# Mutations in a minibinder against an asparagus SKP1 component protein

The target was the SKP1 component dimerisation domain-containing protein from Asparagus officinalis.

Target sequence: MLRTKDNKLVEMEEGAAKLSGVLRRQIEEGFVGVAIPVDVKKKTLKRVRVYCDVHSPWAAWCEEVKKGFDDELAETFSFDIRFFMFQAAICLEITGLVDLLGETLAAKMSGKSVDELLTMIKEDNELTPEEEEQVIKDLQRIVG

Starting binder sequence: PSSREIVDELSDKLAEAIKNDEDTSEIEAQLYEQVKKAGKLERIIFTLILIIIIIIRRERRAR

Computed backbone of the complex, before any changes:
């Protein structure tokens, strides 16, 4: 049982949860609370859970089904959803998901301006105009 | 060091590594750790910088 950043509960199978370095360590340390807290919103966590369920060692999926799911994740989800799933995978230390989303996000972002990148995540980033300006400044330092 | 100082430091290091065609693996590792710790604004910045590093790595593989 996981407690989300927005204070909601999400169930997760132990085999799937162990794909996360963070959750694996909590389980191994004998976490005894009602729910393990995670710094991820429920909507995002449920999507990450699907990845973990598909890739769990307890799942009976063949490699073709797992590849099909990974391909659909790379091609079908909006950029915004994939971006925040990437952050969640990093926070939870789910290395397979980090690698998958990092490559797909990089492919979509290649050749984009900083302004275009911010527009791609605008709906869910919840930044003020001042904060958006700071992000633009910071990124342009890198790219010139 | 504050999150702002870390953003500035890692940005400067990355810009230099891009300019000199140097390895970015250490910078990448630090960014992964900072995403875990950072607040909303800095987490977005660090995540975007990570994606830029992956873009650069993909471009280097294509050479």
């Amino acid at each position: 049982m996981l407690r989300t950043k927005d204070n909601k509960l999400v169930e997760m199978e132990e085999g799937a949860a162990k794909l996360s370095g963070v959750l694996r360590r909590q389980i191994e340390e004998g976490f005894v609370g009602v729910a393990i807290p995670v710094d991820v919103k429920k909507k995002t966590l449920k999507r990450v859970r699907v990845y973990c369920d598909v890739h769990s060692p307890w799942a009976a999926w063949c490699e073709e089904v797992k590849k099909g799911f990974d391909d659909e994740l790379a091609e079908t989800f909006s950029f915004d959803i994939r971006f925040f799933m990437f952050q969640a995978a990093i926070c939870l230390e789910i290395t397979g998901l980090v690698d998958l989303l990092g490559e797909t996000l990089a492919a979509k972002m290649s050749g984009k301006s900083v302004d275009e990148l911010l527009t791609m995540i605008k709906e869910d980033n919840e930044l003020t105009p001042e904060e958006e300006e700071q992000v633009i400044k910071d990124l342009q330092r890198i790219v010139g | 060091p504050s999150s702002r100082e870390i953003v500035d430091e890692l940005s400067d290091k990355l810009a230099e590594a891009i300019k000199n065609d140097e390895d970015t693996s250490e910078i990448e590792a630090q960014l992964y750790e900072q995403v875990k710790k950072a607040g909303k604004l800095e987490r977005i910045i660090f995540t975007l910088i990570l994606i830029i590093i992956i873009i650069i790595r993909r471009e280097r593989r294509a050479r």

All structures and effects on binding were computed, and none was measured experimentally.

## I51L

Binder Ile51, in helix 3, contacted target Phe83, Phe86, Leu105, Ala106 and Met109. In the presence of I51L, predicted binding appeared unaffected, and the starting design was retained. Leucine kept all these contacts except Ala106, suggesting that either isomer suited this hydrophobic patch.

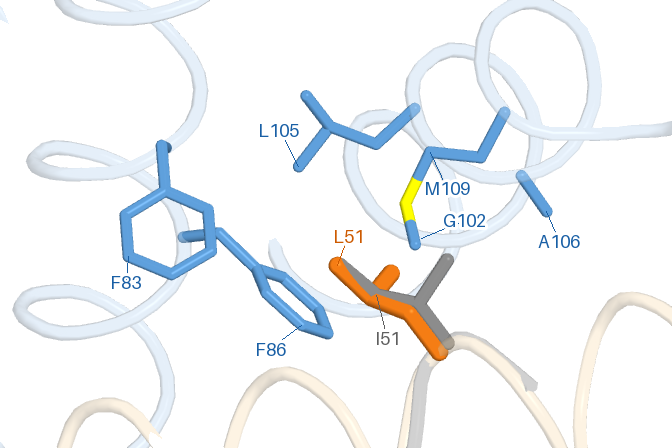
I51L, with the old side chain gray, the new one orange, and target residues including Phe83, Phe86 and Leu105 blue. Dashes in these pictures mark polar contacts in a single prediction; only those that persist from model to model count as bonds in the text.

## Y32K

Binder Tyr32, in helix 2, rested against target Ile90 and Val98. The Y32K variant was predicted to bind about as tightly as the starting design and was not kept. Lysine touched only Ile90, so the Val98 contact seemed dispensable.

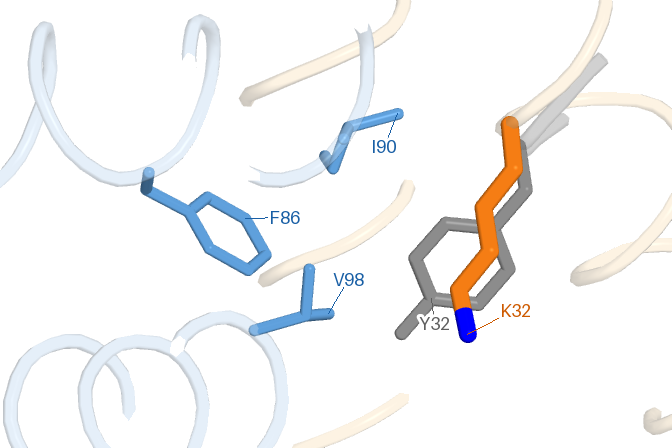
Y32K beside target Phe86, Ile90 and Val98.

## S11G

Binder Ser11, in helix 1, lay against target Ile142. Comparing S11G with the starting design gave a tie in predicted binding, and it was set aside. Glycine only grazed target Arg141 and Ile142, implying that the serine contact contributed little.

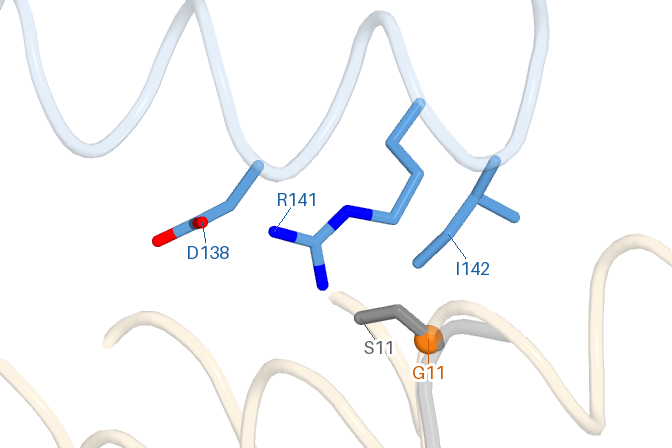
S11G near target Asp138, Arg141 and Ile142.

## K40H, L48F and I51L

In binder helix 3, Lys40 hydrogen-bonded to the backbone of target Glu126, Leu48 touched target Phe83 and Leu139, and Ile51 occupied its hydrophobic patch. Together, the mutations seemed to leave predicted affinity higher, and this variant became the best design so far.

His40 bonded to the backbone of target Asn125 and touched Glu126, while Phe48 added target Met109, Leu117, Ile121 and Val135. The larger ring probably filled this pocket better, although its effect was not isolated.

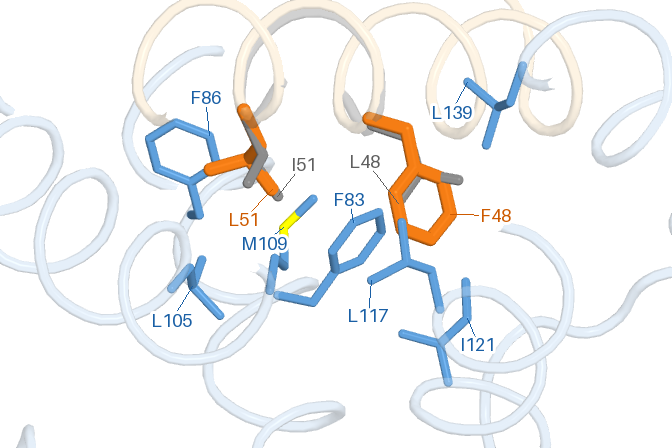
L48F and I51L among target Phe83, Phe86, Met109, Leu117 and Ile121.

## S11G in the K40H/L48F/I51L background

Binder Ser11 still contacted target Ile142. As a result of S11G, predicted affinity was neither gained nor lost, and the mutation was not adopted. The Ile142 contact faded, again apparently at little cost, while binder Ile52 reached target Val143.

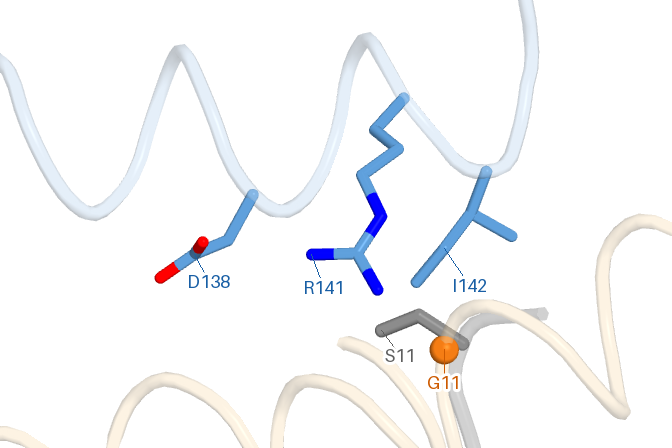
S11G beside target Asp138, Arg141 and Ile142.

## V35I, F48M, I55L and E59Y

Binder Val35 touched target Ile90, Phe48 filled its pocket, Ile55 met target Ala106 and Met109, and Glu59 grazed target Ser110. With these mutations, predicted binding appeared diminished, and they were dropped. Ile35 and Leu55 preserved their contacts, and Tyr59 made no stable one. Met48 lost target Met109, Ile121 and Val135, a plausible cause of the decline.

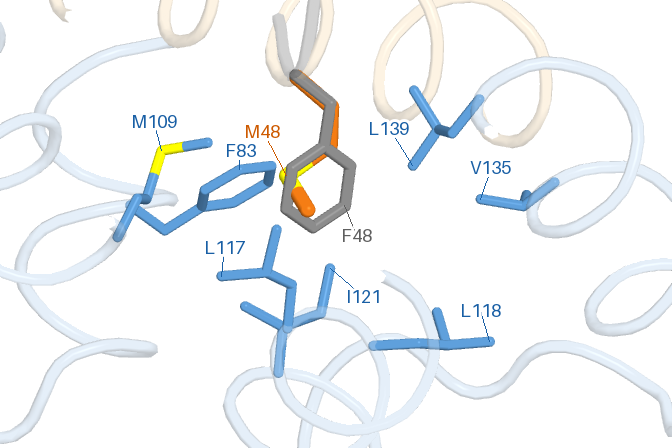
F48M among target Phe83, Leu117, Ile121 and Leu139.

## S3A, F48L and L51P

Binder Ser3 had no lasting target contact, whereas Phe48 and Leu51 both met target Phe83 and Met109. The variant was predicted to bind less tightly than the best design so far and was discarded. Leu48 reached only target Phe83 and Leu139. Pro51 lost Phe83 and, lacking a backbone amide hydrogen, may also have strained helix 3.

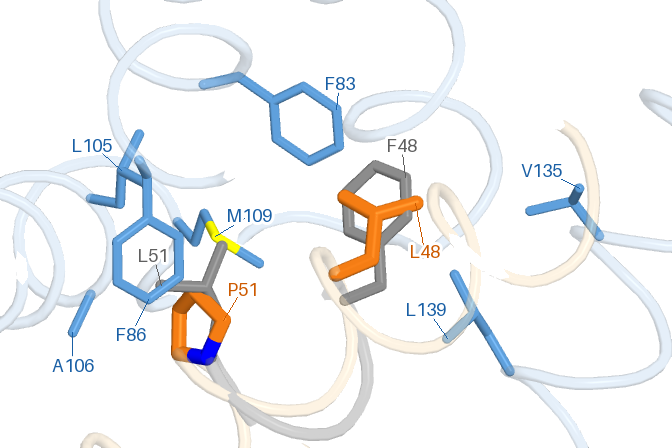
F48L and L51P near target Phe83, Phe86, Met109 and Leu139.

## L41M, F48L, L50R and R58K

Binder Leu41 touched target Leu127 and Glu131, Phe48 occupied its pocket, Leu50 met target Phe86, and Arg58 paired with target Glu103 and touched Ala107. Against this variant, the best design so far held a large advantage in predicted binding.

Met41 added contacts and Lys58 kept the salt bridge, but Leu48 again reached less of the pocket. Arg50 brought charge against target Phe86 and Ile90, while binder helix 2 lost packing nearby. Both changes probably contributed.

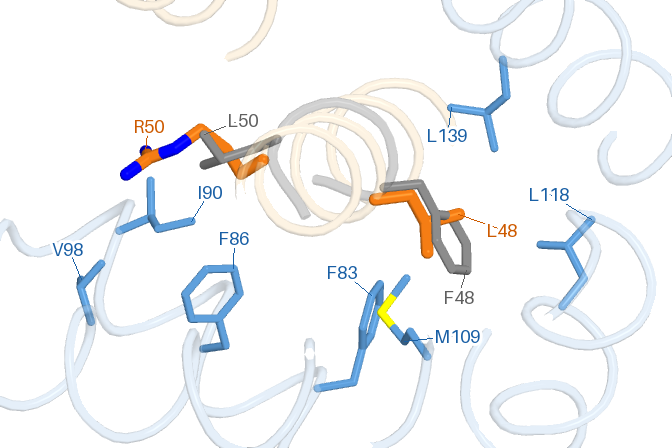
F48L and L50R near target Phe83, Phe86, Ile90 and Leu139.

## I18L, I44M, I54R and R58H

Binder Ile18 grazed target Ile142, and Ile44 touched target Phe83, Phe84, Asn125 and Leu127. Binder Ile54 met target Gly102 and Ala106, and Arg58 paired with target Glu103. The mutations seemed to leave predicted affinity lower and were not kept.

Arg54 formed salt bridges with target Asp99 and Glu103 but lost Ala106, Met44 exchanged target Asn125 for Ile121, and His58 disengaged. The new charge pairs apparently did not offset the losses.

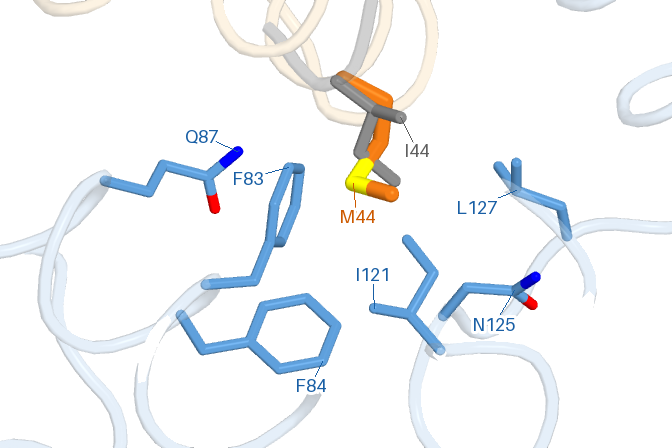
I44M among target Phe83, Phe84, Ile121 and Leu127.

## R4A, Y32R, I45V and E59A

Binder Arg4 paired with target Asp138, Tyr32 touched target Ile90 and Val98, Ile45 met target Val135 and Asp138, and Glu59 grazed target Ser110. As a result of these mutations, much predicted affinity was lost, and the variant was discarded. It could not be placed reliably on the target, so no contacts were available to explain the loss.

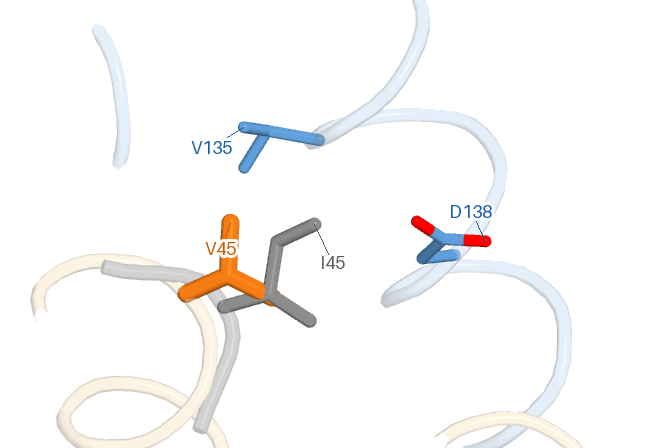
I45V near target Val135 and Asp138, with the variant superimposed on the earlier design's pose.

## S11G, A15K, Y32K and I55F

Binder Ser11 touched target Ile142, and Ala15 grazed target Arg141 and Ile142. Binder Tyr32 met target Ile90 and Val98, and Ile55 met target Ala106 and Met109. In the presence of these mutations, predicted binding appeared enhanced, and all were carried forward.

Lys15 hydrogen-bonded to the backbone of target Arg141, and Phe55 added target Ser110. Binder Phe48 exchanged target Met109 for Leu118. Because S11G and Y32K had each been neutral earlier, A15K, I55F or both were the likelier contributors.

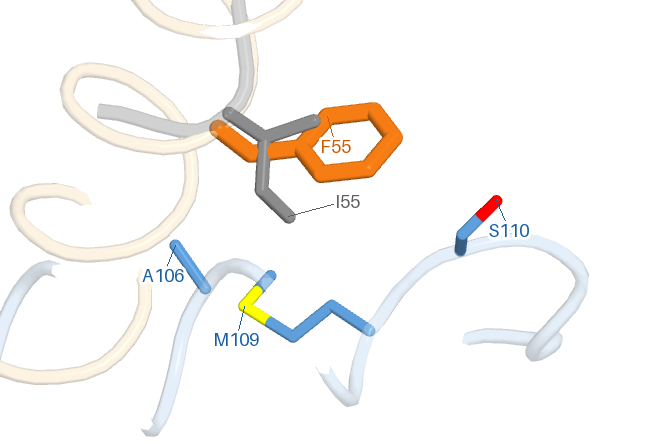
I55F against target Ala106, Met109 and Ser110.

## F46M

Binder Phe46, in helix 3, made no stable target contact. The F46M variant was predicted to bind more tightly than the best design so far and replaced it. Met46 made no stable contact either. Elsewhere, binder Glu33 approached the like-charged target Glu93, and binder Val7 lost target Asp138. These changes did not explain the gain.

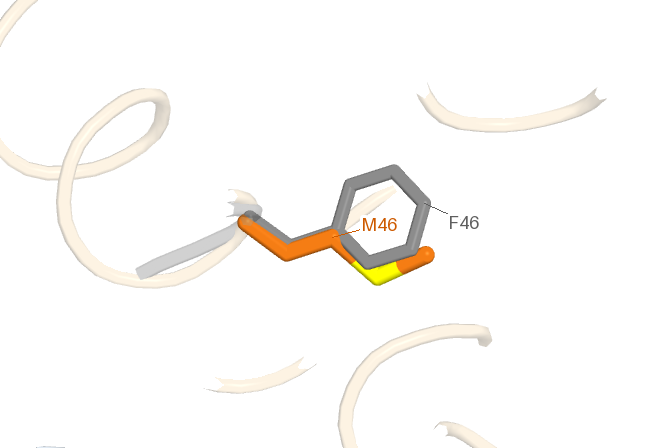
F46M, with no target residue close enough to be drawn.

## F48V

Binder Phe48 contacted target Phe83, Leu117, Leu118, Ile121, Val135 and Leu139. In predicted binding, the comparison with F48V strongly favored the best design so far. Valine retained only Phe83 and Leu139. This single mutation gave the clearest indication that the pocket needed a large hydrophobic side chain.

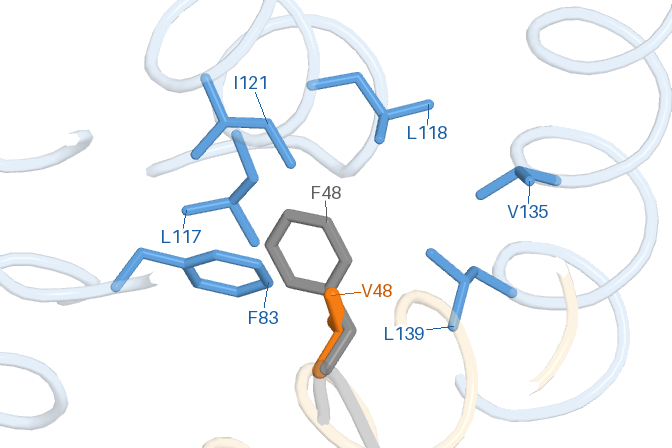
F48V among target Phe83, Leu117, Leu118, Ile121, Val135 and Leu139.

## D8P, K36E and L51K

Binder Asp8 and Lys36 formed salt bridges with target Arg141 and Glu93, respectively, and binder Leu51 occupied its hydrophobic patch. The mutations seemed to leave predicted affinity far lower and were rejected. No reliable binding arrangement emerged. A proline within helix 1, repulsion from Glu93 and a buried lysine were all possible causes.

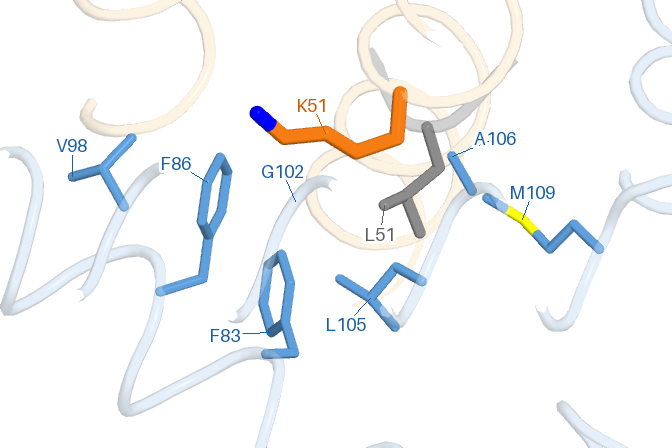
L51K near target Phe83, Phe86, Leu105 and Met109.

## K15A, H40R and F55I

Binder Lys15 and His40 bonded to the target backbone at Arg141 and Asn125, respectively, and binder Phe55 touched target Ala106, Met109 and Ser110. The mutations resulted in a large loss of predicted affinity and were dropped. Both hydrogen bonds and the Ser110 contact disappeared, apparently outweighing a new salt bridge from Arg40 to target Glu131.

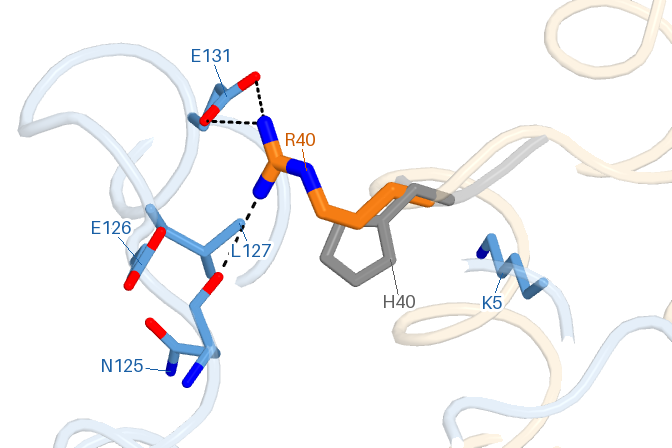
H40R near target Asn125, Glu126 and Glu131.

## D12W

Binder Asp12, in helix 1, formed a salt bridge with target Arg141. In the presence of D12W, predicted binding appeared greatly diminished, so aspartate was retained. Tryptophan found no stable partner, and binder Leu41, Arg43 and Phe48 each lost some packing. The salt bridge may therefore have helped position the whole binder.

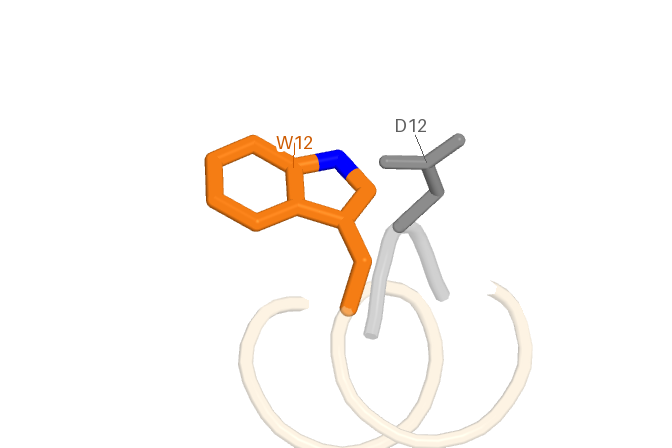
D12W, with the old binder superimposed on the new pose and no target residue close enough to be drawn.

## D8L, D12S, L14I and F55Y

Binder Asp8 and Asp12 paired with target Arg141, Leu14 touched target Ile142, and Phe55 met target Ala106, Met109 and Ser110. The variant was predicted to bind far less tightly than the best design so far and was discarded. Both salt bridges vanished, Ile14 disengaged and Tyr55 lost Met109. Losing the acidic partners of Arg141 probably mattered, consistent with D12W.

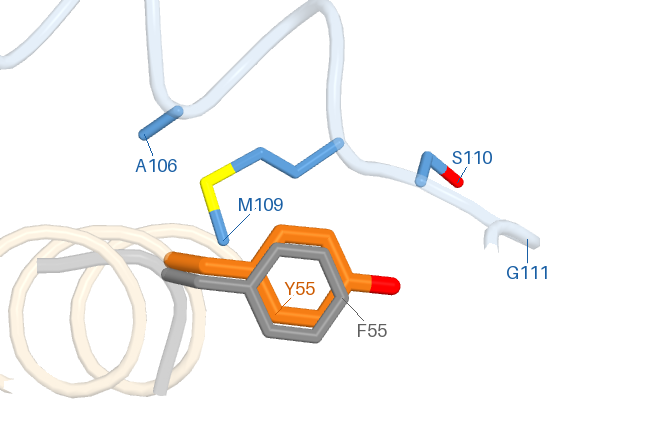
F55Y beside target Ala106, Met109, Ser110 and Gly111.

## I45L, L51Y, R58H and R61K

Binder Ile45 touched target Val135 and Asp138, Leu51 occupied its patch, and Arg58 and Arg61 paired with target Glu103. Compared with this variant, the best design so far had a large advantage in predicted binding.

Leu45 exchanged target Val135 for Leu139, Tyr51 added target Phe79, and neither His58 nor Lys61 kept its salt bridge. The lost charge pairs, or crowding by tyrosine, may have been responsible.

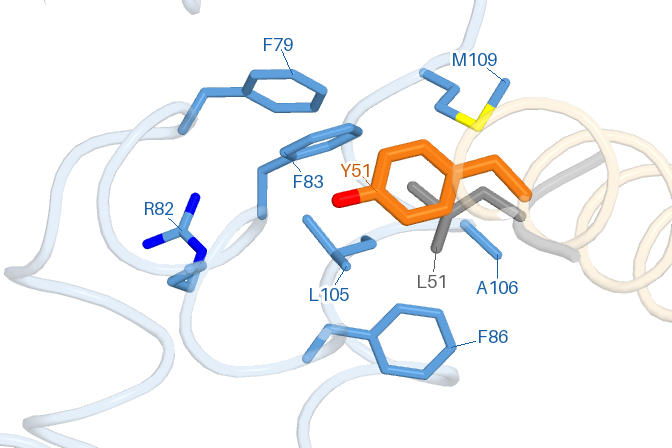
L51Y among target Phe79, Phe83, Phe86 and Met109.

## Final design and target preferences

The best design overall was the F46M variant, which also carried S11G, A15K, Y32K, K40H, L48F, I51L and I55F. It was predicted to bind far more tightly than the starting design.

Final binder sequence: PSSREIVDELGDKLKEAIKNDEDTSEIEAQLKEQVKKAGHLERIIMTFILLIIIFIRRERRAR

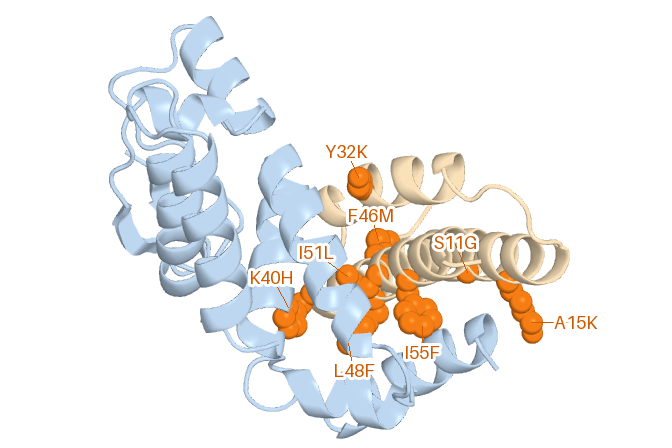
The final complex, with the target pale blue, the binder pale orange and side chains differing from the start as orange spheres.

The predictions favored a hydrophobic face on binder helix 3, with a large ring at position 48 filling the pocket between target Phe83, Leu117 and Leu139. Leucine or isoleucine suited position 51, and Ile44, Leu50, Ile54 and Phe55 extended this face.

Around it, the favored design placed Asp8 and Asp12 against target Arg141, Arg4 against target Asp138, Lys36 against target Glu93, and Arg58 and Arg61 against target Glu103. Binder Lys15 and His40 bonded to the target backbone. Of these polar residues, only Asp12 was tested alone. Methionine was preferred to phenylalanine at binder position 46 for unexplained reasons, while positions 11 and 32 tolerated glycine and lysine, respectively.

The predictions most directly disfavored shrinking binder Phe48 or replacing Asp12. Combined mutations also argued against proline within the helices, charge on the hydrophobic face and removal of the arginines facing target Glu103.